Q: The target is an ABM domain-containing protein from Chloroflexota: MAAISRTVISIKEGKMGDAYQLVDAQSHLASEIDGMIGFLVAQTGENELTVMGVYETTKAAETATPVVMQAMGTMASLMEGEPNRGIYPGVWFSE

The starting binder is a nanobody, numbered sequentially along its chain: EVQLVESGGGVVQPGGSLRLSCVASRIIVSLYMMAWYRQTPGNQRDWLATIFPDGSTNYADSVKGRFTVSRDNAKNTVYLQMNSLRPEDTALYYCRDSFNDYWGQGTLVTVSS

Predicted complex (target, then binder):
């Protein structure tokens, strides 16, 4: 069963541009995380980013969480509050 | 299942200091975001501080400069150092494992003369 992570990040007013630069710096994570198929970052609000990760299994998503949270630490000063992350069983389609 | 146990609350005078502890079991605190919240009666829990696995921290504006979140990985414990305490800091303080959405039972801090 594939797994999808969803991480919602509130960004401090005026800091979205800085957040995009840090997100771009993390583009390599899909190739470095075992069992990650890919990830997407969407701006889901004026000061909100939503990160979706797609994993081969729920266990792969769970195992990746510490690495993802370490990477999110680079954005800590840009955040309003703390990120909200969940892992869900799911399906994905590529075509 | 994750268990978080807060301690170190008590009664303190305005201007005083207090250090809260959160001992975790069944989670390694250095691998996950760990946070402190507080709650007054009739209100939602207010976020105070978060520490990330890389050691980076973020604080609510209301406590920045007065409160410091830290951890001791050997003891699997997260701390909240609270300085320059004010009567409005009186609250029930919670440790949170933000990813797994586990909360401790809370520890009461009362700031009064």
């Amino acid at each position: 069963m594939a797994a999808i992570s969803r991480t919602v990040i509130s960004i401090k007013e005026g800091k979205m541009g800085d957040a995009y630069q840090l997100v771009d710096a993390q583009s390599h994570l899909a190739s470095e995380i075992d069992g990650m198929i890919g990830f997407l970052v969407a701006q889901t609000g004026e000061n909100e980013l939503t990160v979706m990760g797609v994993y081969e299994t729920t266990k792969a998503a769970e195992t990746a969480t510490p690495v993802v949270m370490q990477a999110m630490g680079t954005m800590a000063s840009l955040m309003e509050g703390e990120p909200n992350r969940g892992i869900y069983p799911g399906v994905w389609f590529s075509e | 299942e994750v268990q978080l146990v807060e301690s170190g609350g008590g009664v303190v005078q305005p201007g005083g200091s207090l250090r809260l502890s959160c001992v975790a079991s069944r989670i390694i605190v250095s691998l996950y975001m760990m946070a402190w919240y507080r709650q007054t009666p009739g209100n939602q829990r207010d976020w105070l501080a978060t520490i990330f696995p890389d050691g980076s921290t973020n604080y609510a504006d209301s406590v920045k400069g007065r409160f410091t979140v830290s951890r001791d990985n050997a003891k699997n414990t997260v701390y909240l150092q609270m300085n320059s305490l004010r009567p409005e800091d009186t609250a029930l303080y919670y440790c949170r494992d933000s990813f797994n959405d586990y909360w401790g039972q809370g520890t009461l801090v009362t700031v009064s003369s």

A: All structures and binding outcomes here are computed predictions rather than measurements.

Q: The first step puts methionine in place of Phe52, a binder CDR2 residue lying against the target's Met72, Gly73, Ala76, Met79 and Pro83. Is that a gain, a loss or neutral?

A: A large predicted loss, with no reliable binding pose. This mostly nonpolar patch probably suits a broad, rigid hydrophobic ring better than a flexible chain. The starting sequence remains the working design.

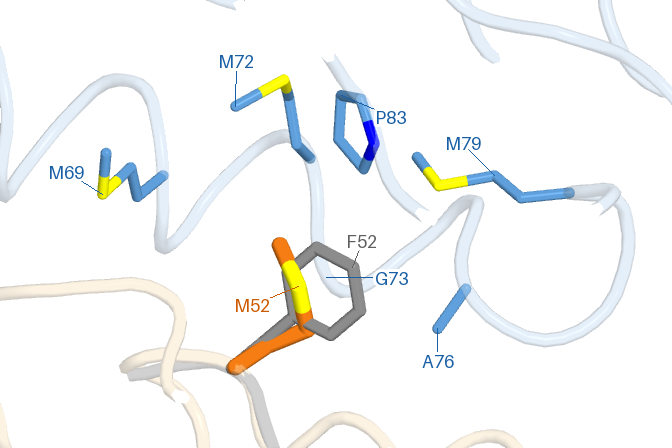
Methionine (orange) in place of Phe52 (gray) is overlaid on the earlier pose, with target residues including Met72, Met79 and Pro83 in blue. Here and below, any dashes link polar atoms that lie close in one sampled model; the text goes by what most predictions agree on, which may be fewer bonds.

Q: Ser56, also in CDR2, touches the target's Gly73 and hydrogen-bonds to its backbone. With glutamine in place of Ser56, how would predicted affinity compare?

A: It would be lower. Glutamine still touches Gly73 but loses the hydrogen bond. Its longer side chain may be awkward to fit so near the target's helix.

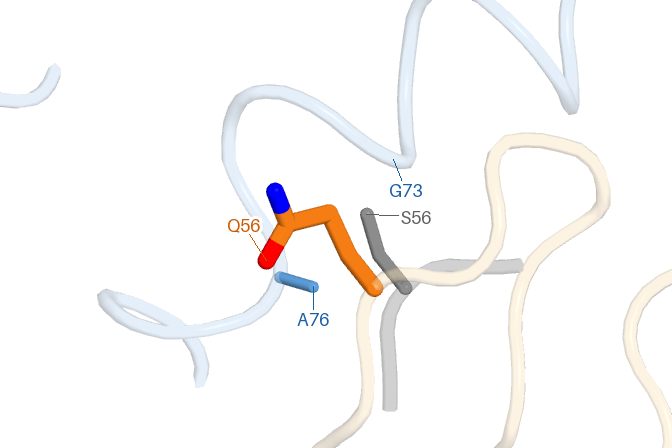
Glutamine in place of Ser56 is shown with target Gly73 and Ala76.

Q: Leu31 in CDR1 rests on the target's Pro66. Does valine in place of Leu31 make a poorer binder?

A: Yes, it is predicted to be poorer. Valine keeps that contact, while the binder's Tyr32 loses its own with Pro66. Branching next to the backbone may suit this loop badly.

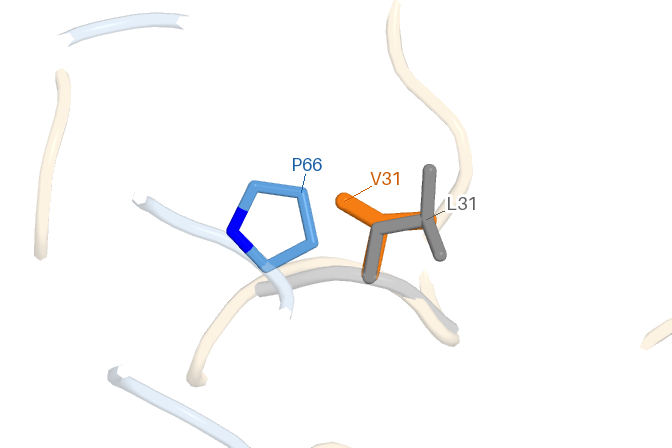
Valine in place of Leu31 appears beside target Pro66.

Q: Thr50 in CDR2 hydrogen-bonds to Glu82, in a target loop. How would you label valine in place of Thr50?

A: As a large predicted loss, leaving no trustworthy pose. Valine has nearly threonine's shape but lacks its hydroxyl, which suggests that the glutamate needs a hydrogen-bond donor here.

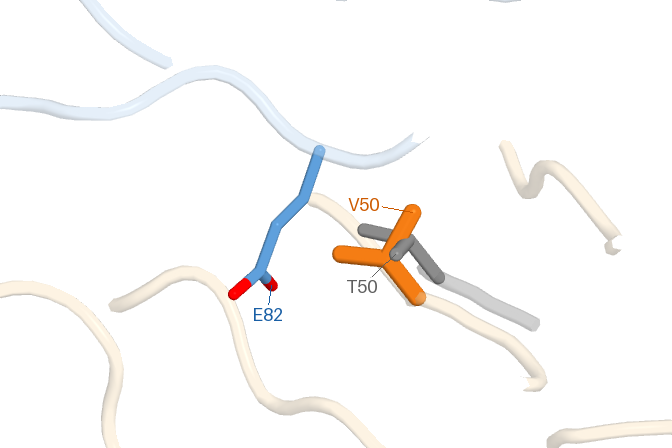
Valine in place of Thr50 is drawn with target Glu82.

Q: Imagine phenylalanine in place of Asp54, a CDR2 residue touching the target's Gly73. What happens to modelled affinity?

A: It falls sharply, and the binder cannot be placed with confidence. Glycine lets a partner come close to the helix, and a bulky ring may prevent that approach.

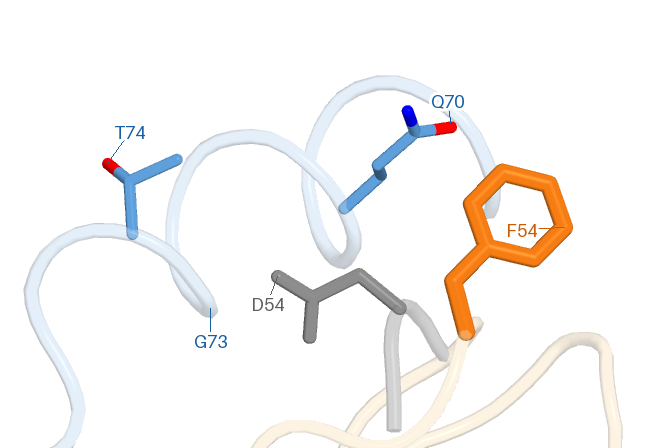
Phenylalanine in place of Asp54 is shown with target Gln70, Gly73 and Thr74.

Q: The next step puts asparagine in place of Leu31, the binder residue on the target's Pro66. Is this a poorer binder than the working design?

A: No, it is predicted to be better, and the edit is carried forward. Asparagine touches Pro66, and the binder's Tyr32 loses that contact just as it does with valine, so the contacts do not explain the difference. Perhaps a polar side chain without valine's early branch sits more comfortably here.

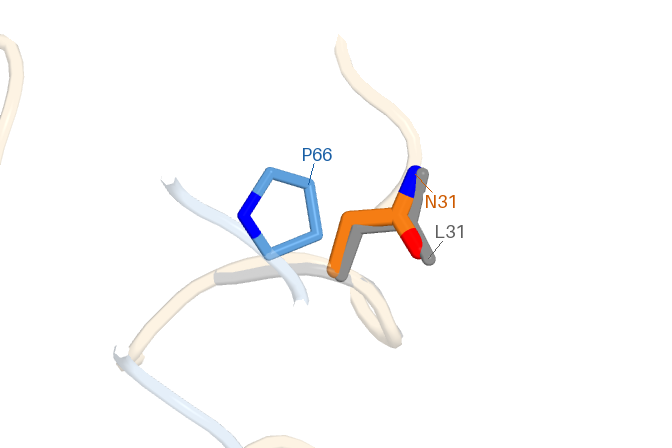
Asparagine in place of Leu31 appears beside target Pro66.

Q: The binder's Ala35, in CDR1, only grazes the target's Glu82. Is arginine in place of Ala35 a gain, a loss or neutral?

A: A heavy loss in the predictions, with no dependable pose. Arginine could in principle pair with glutamate, but the binder's Arg96 already makes that salt bridge, and there is probably little room for another long side chain.

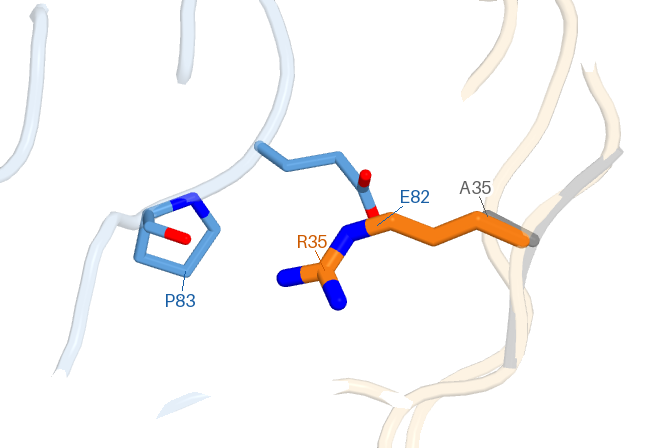
Arginine in place of Ala35 is laid onto the earlier pose, with target Glu82 and Pro83.

Q: Suppose the binder has lysine in place of Thr50, whose hydroxyl bonds to the target's Glu82. How would expected affinity compare?

A: It would be far lower, and no convincing complex emerges. An opposite charge is apparently not enough. Taken with valine, this suggests that the position needs both small size and hydrogen bonding.

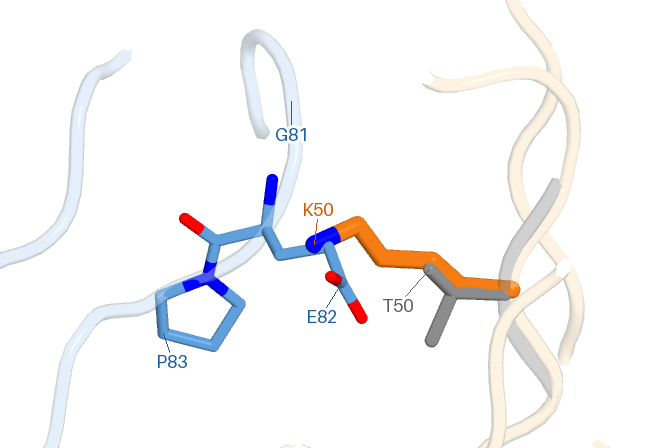
Lysine in place of Thr50 is overlaid on the earlier pose, with target Gly81, Glu82 and Pro83.

Q: Ser98 in CDR3 also hydrogen-bonds to the target's Glu82. Does threonine in place of Ser98 weaken predicted binding?

A: Yes, greatly. Threonine keeps the hydrogen bond and adds packing against Glu82, so the contacts alone do not account for the drop. The extra methyl group may strain the arrangement around the glutamate.

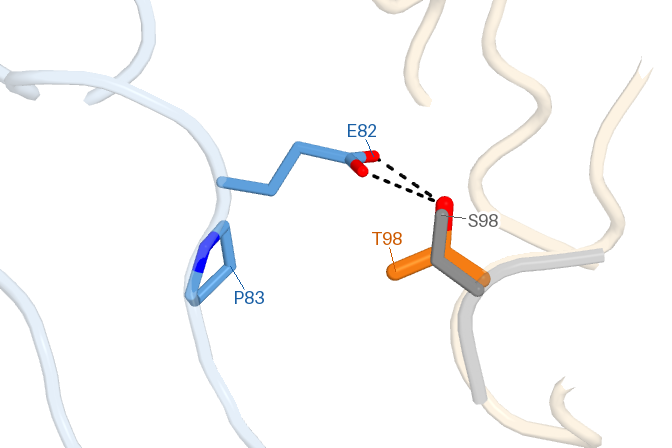
Threonine in place of Ser98 is drawn with target Glu82 and Pro83.

Q: Its CDR3 neighbour Phe99 lies against the target's Thr65, Met69, Arg85 and Ile87. Which label fits tyrosine in place of Phe99?

A: Neutral, as modelled, so the working design keeps phenylalanine. Tyrosine touches the same residues, and its added hydroxyl seems to find no useful partner.

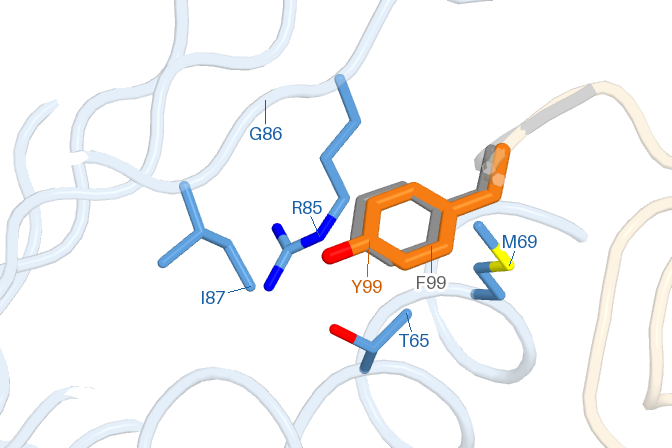
Tyrosine in place of Phe99 appears with target Thr65, Met69, Arg85 and Ile87.

Q: Picture serine in place of Asp54, where the binder meets the target's Gly73. Where would predicted affinity stand?

A: Far below the working design's, with the pose left uncertain. Since both small serine and large phenylalanine fare badly, the position may need something close to aspartate's size and polar shape.

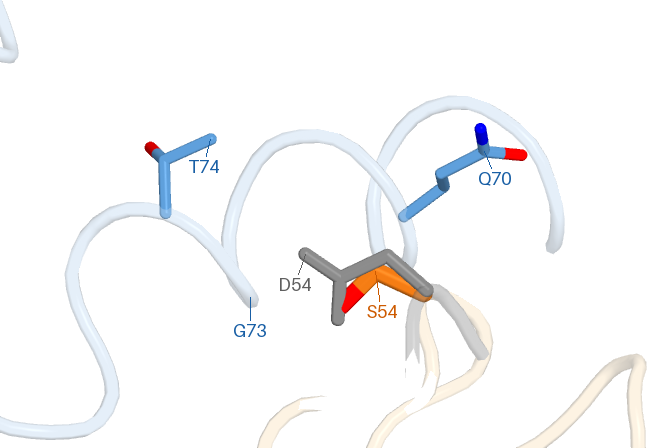
Serine in place of Asp54 is laid onto the earlier pose, with target Gln70, Gly73 and Thr74.

Q: With asparagine in place of Ser98, the CDR3 hydrogen-bond partner of the target's Glu82, is the binder poorer?

A: Yes, by prediction, though the drop is smaller than with threonine. Asparagine likewise keeps the bond and presses against Glu82. The site seems to favor a donor as small as serine.

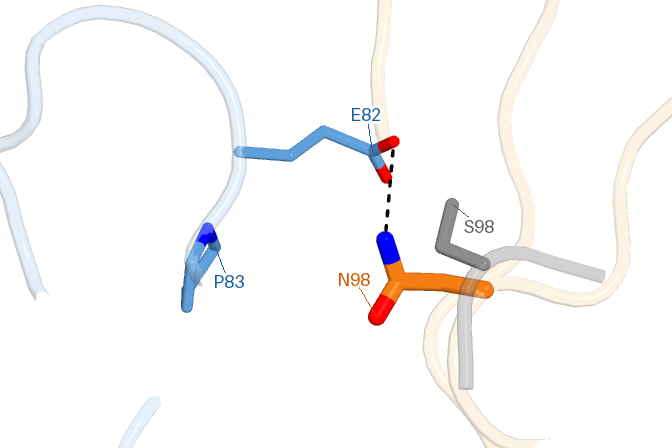
Asparagine in place of Ser98 is shown with target Glu82 and Pro83.

Q: In the starting complex, Asn58 in CDR2 hydrogen-bonds to the target backbone at Ala76 and Met79 and rests against Ala76. Is arginine in place of Asn58 a gain, a loss or neutral?

A: A large computed loss, without a credible pose. A short amide can donate and accept hydrogen bonds at close range, whereas arginine probably overshoots those backbone groups.

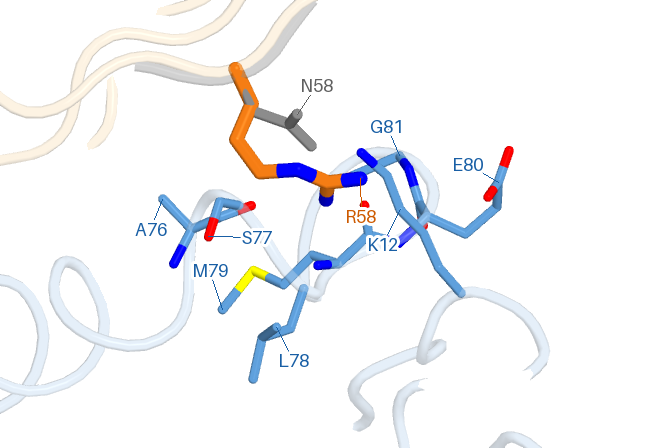
Arginine in place of Asn58 is overlaid on the earlier pose, with target residues including Lys12, Ala76, Met79 and Gly81.

Q: Consider asparagine in place of Asp54, at the binder's contact with the target's Gly73. How would affinity compare?

A: It is predicted to be higher, and the edit joins Asn31 in the working design. Asparagine keeps the Gly73 contact and also reaches the target's Gln70. It preserves aspartate's shape without the charge, which may make lying against the helix less costly.

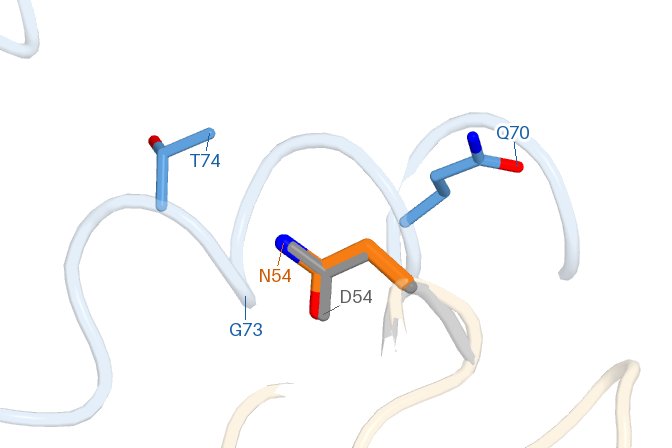
Asparagine in place of Asp54 appears with target Gln70, Gly73 and Thr74.

Q: This step puts leucine in place of Ser98, the binder hydroxyl bonded to the target's Glu82. Does predicted binding suffer?

A: Yes, severely, and no reliable pose is found. Leucine's side chain is bulkier and cannot hydrogen-bond, so it probably crowds the glutamate while depriving it of a partner.

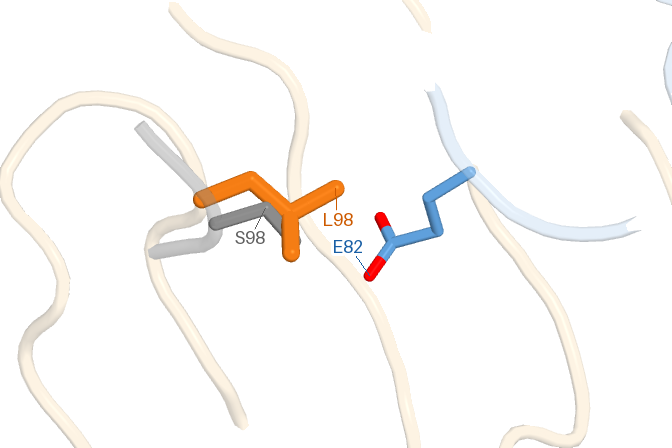
Leucine in place of Ser98 is laid onto the earlier pose beside target Glu82.

Q: How would you label aspartate in place of Phe99, the CDR3 ring contacting the target's Thr65, Met69, Arg85 and Ile87?

A: As a predicted gain, and the working design takes it up. Aspartate touches only Thr65. Elsewhere, the binder's Asn58 gains a hydrogen bond to the backbone of target Gly81 and stops packing against Ala76, while the binder's Tyr32 leaves target Met69.

The binder may be settling a little differently. A negative charge might also suit the nearby target Arg85, although no salt bridge to it appears.

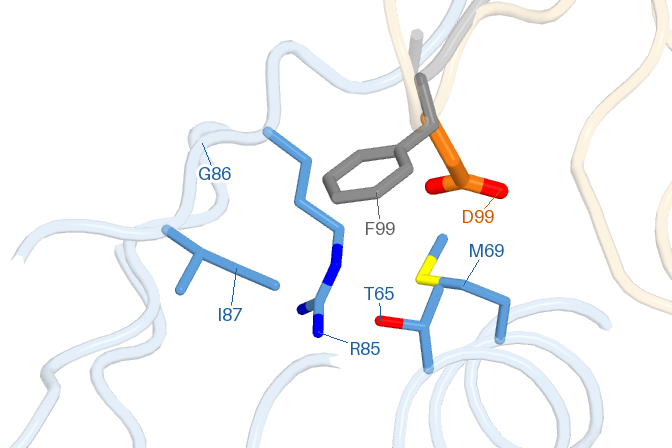
Aspartate in place of Phe99 is drawn with target Thr65, Met69, Arg85 and Ile87.

Q: Imagine histidine in place of Phe52, the binder ring covering the target's Met72, Gly73, Ala76, Met79 and Pro83. What becomes of expected affinity?

A: It drops steeply, and the binder's placement becomes uncertain. Histidine is aromatic, but smaller and more polar. Together with methionine, it suggests that this patch needs ring shape and hydrophobicity at once.

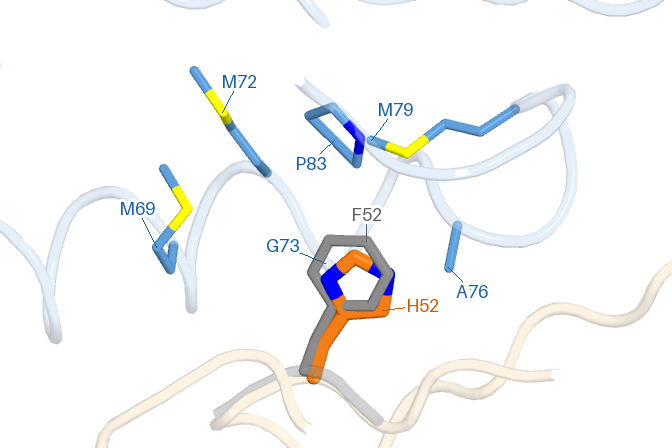
Histidine in place of Phe52 appears with target residues including Met72, Ala76, Met79 and Pro83.

Q: The binder's Asn54 now touches the target's Gln70 and Gly73. Does glutamate in place of Asn54 give a poorer binder?

A: Yes, far poorer in the predictions. Glutamate keeps both contacts and adds a hydrogen bond to the backbone of target Thr74. However, the binder's Tyr37 loses its packing against target Glu82, as does the binder's Ser56 against Gly73. The extra length and restored charge may cost more than the new bond returns.

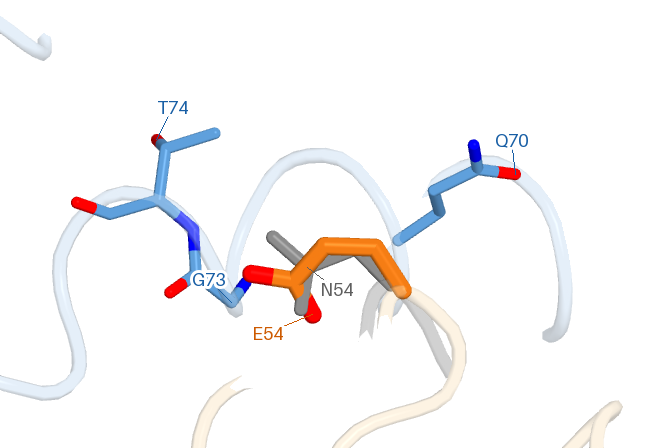
Glutamate in place of Asn54 is shown with target Gln70, Gly73 and Thr74.

Q: The binder's Ser56 touches the target's Gly73 and bonds to its backbone. Is glycine in place of Ser56 a gain, a loss or neutral?

A: Neutral by prediction, so serine stays. Glycine only brushes target Gly73 and Ala76, while the binder's Phe52 picks up target Met69. Serine's hydrogen bond seems dispensable or easily offset, which points to bulk as glutamine's likelier problem.

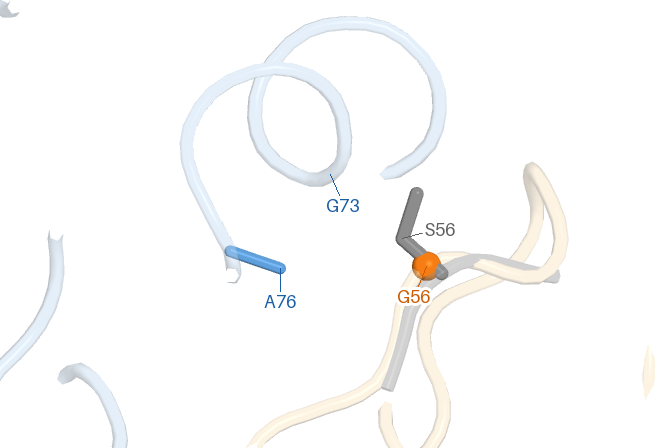
Glycine in place of Ser56 is drawn with target Gly73 and Ala76.

Q: Which design comes out best overall?

A: The one with asparagine in place of Leu31, asparagine in place of Asp54 and aspartate in place of Phe99. It is predicted to bind far better than the start, and its interface is modelled with confidence.

Its sequence is: EVQLVESGGGVVQPGGSLRLSCVASRIIVSNYMMAWYRQTPGNQRDWLATIFPNGSTNYADSVKGRFTVSRDNAKNTVYLQMNSLRPEDTALYYCRDSDNDYWGQGTLVTVSS

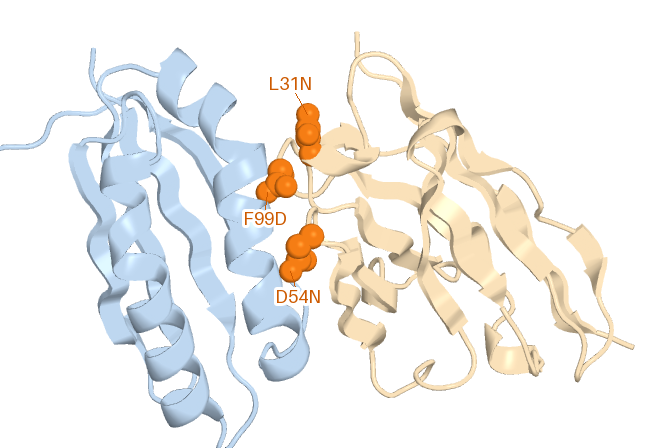
The whole final complex shows the target in pale blue and the binder in pale orange, with side chains that differ from the start as orange spheres.

Q: What does this target want from a binder?

A: The predictions favor a closely fitted polar site around the target's Glu82, with a salt bridge from the binder's Arg96 and hydrogen bonds from its Tyr37, Thr50 and Ser98. Arg96 and Tyr37 are never edited, so their importance is inferred from contacts. Threonine at 50, serine at 98 and alanine at 35 are preferred to every replacement tried. Removing a donor or adding bulk here is disfavored, even when the bulk brings a positive charge.

They also favor the binder's Phe52 as a hydrophobic ring on the patch around target Met72, Met79 and Pro83, flanked by short neutral amides: Asn54 against the helix and Asn58 bonding to loop backbone. Flexible or polar substitutes at 52, a change of size at 54, and long side chains at 56 or 58 all fare worse.

Near the target's Thr65 and Pro66, the predictions prefer the binder's polar Asn31 and Asp99 to the original hydrophobic residues. Across the interface, they favor a suitable size and polarity at each position over simply adding contacts.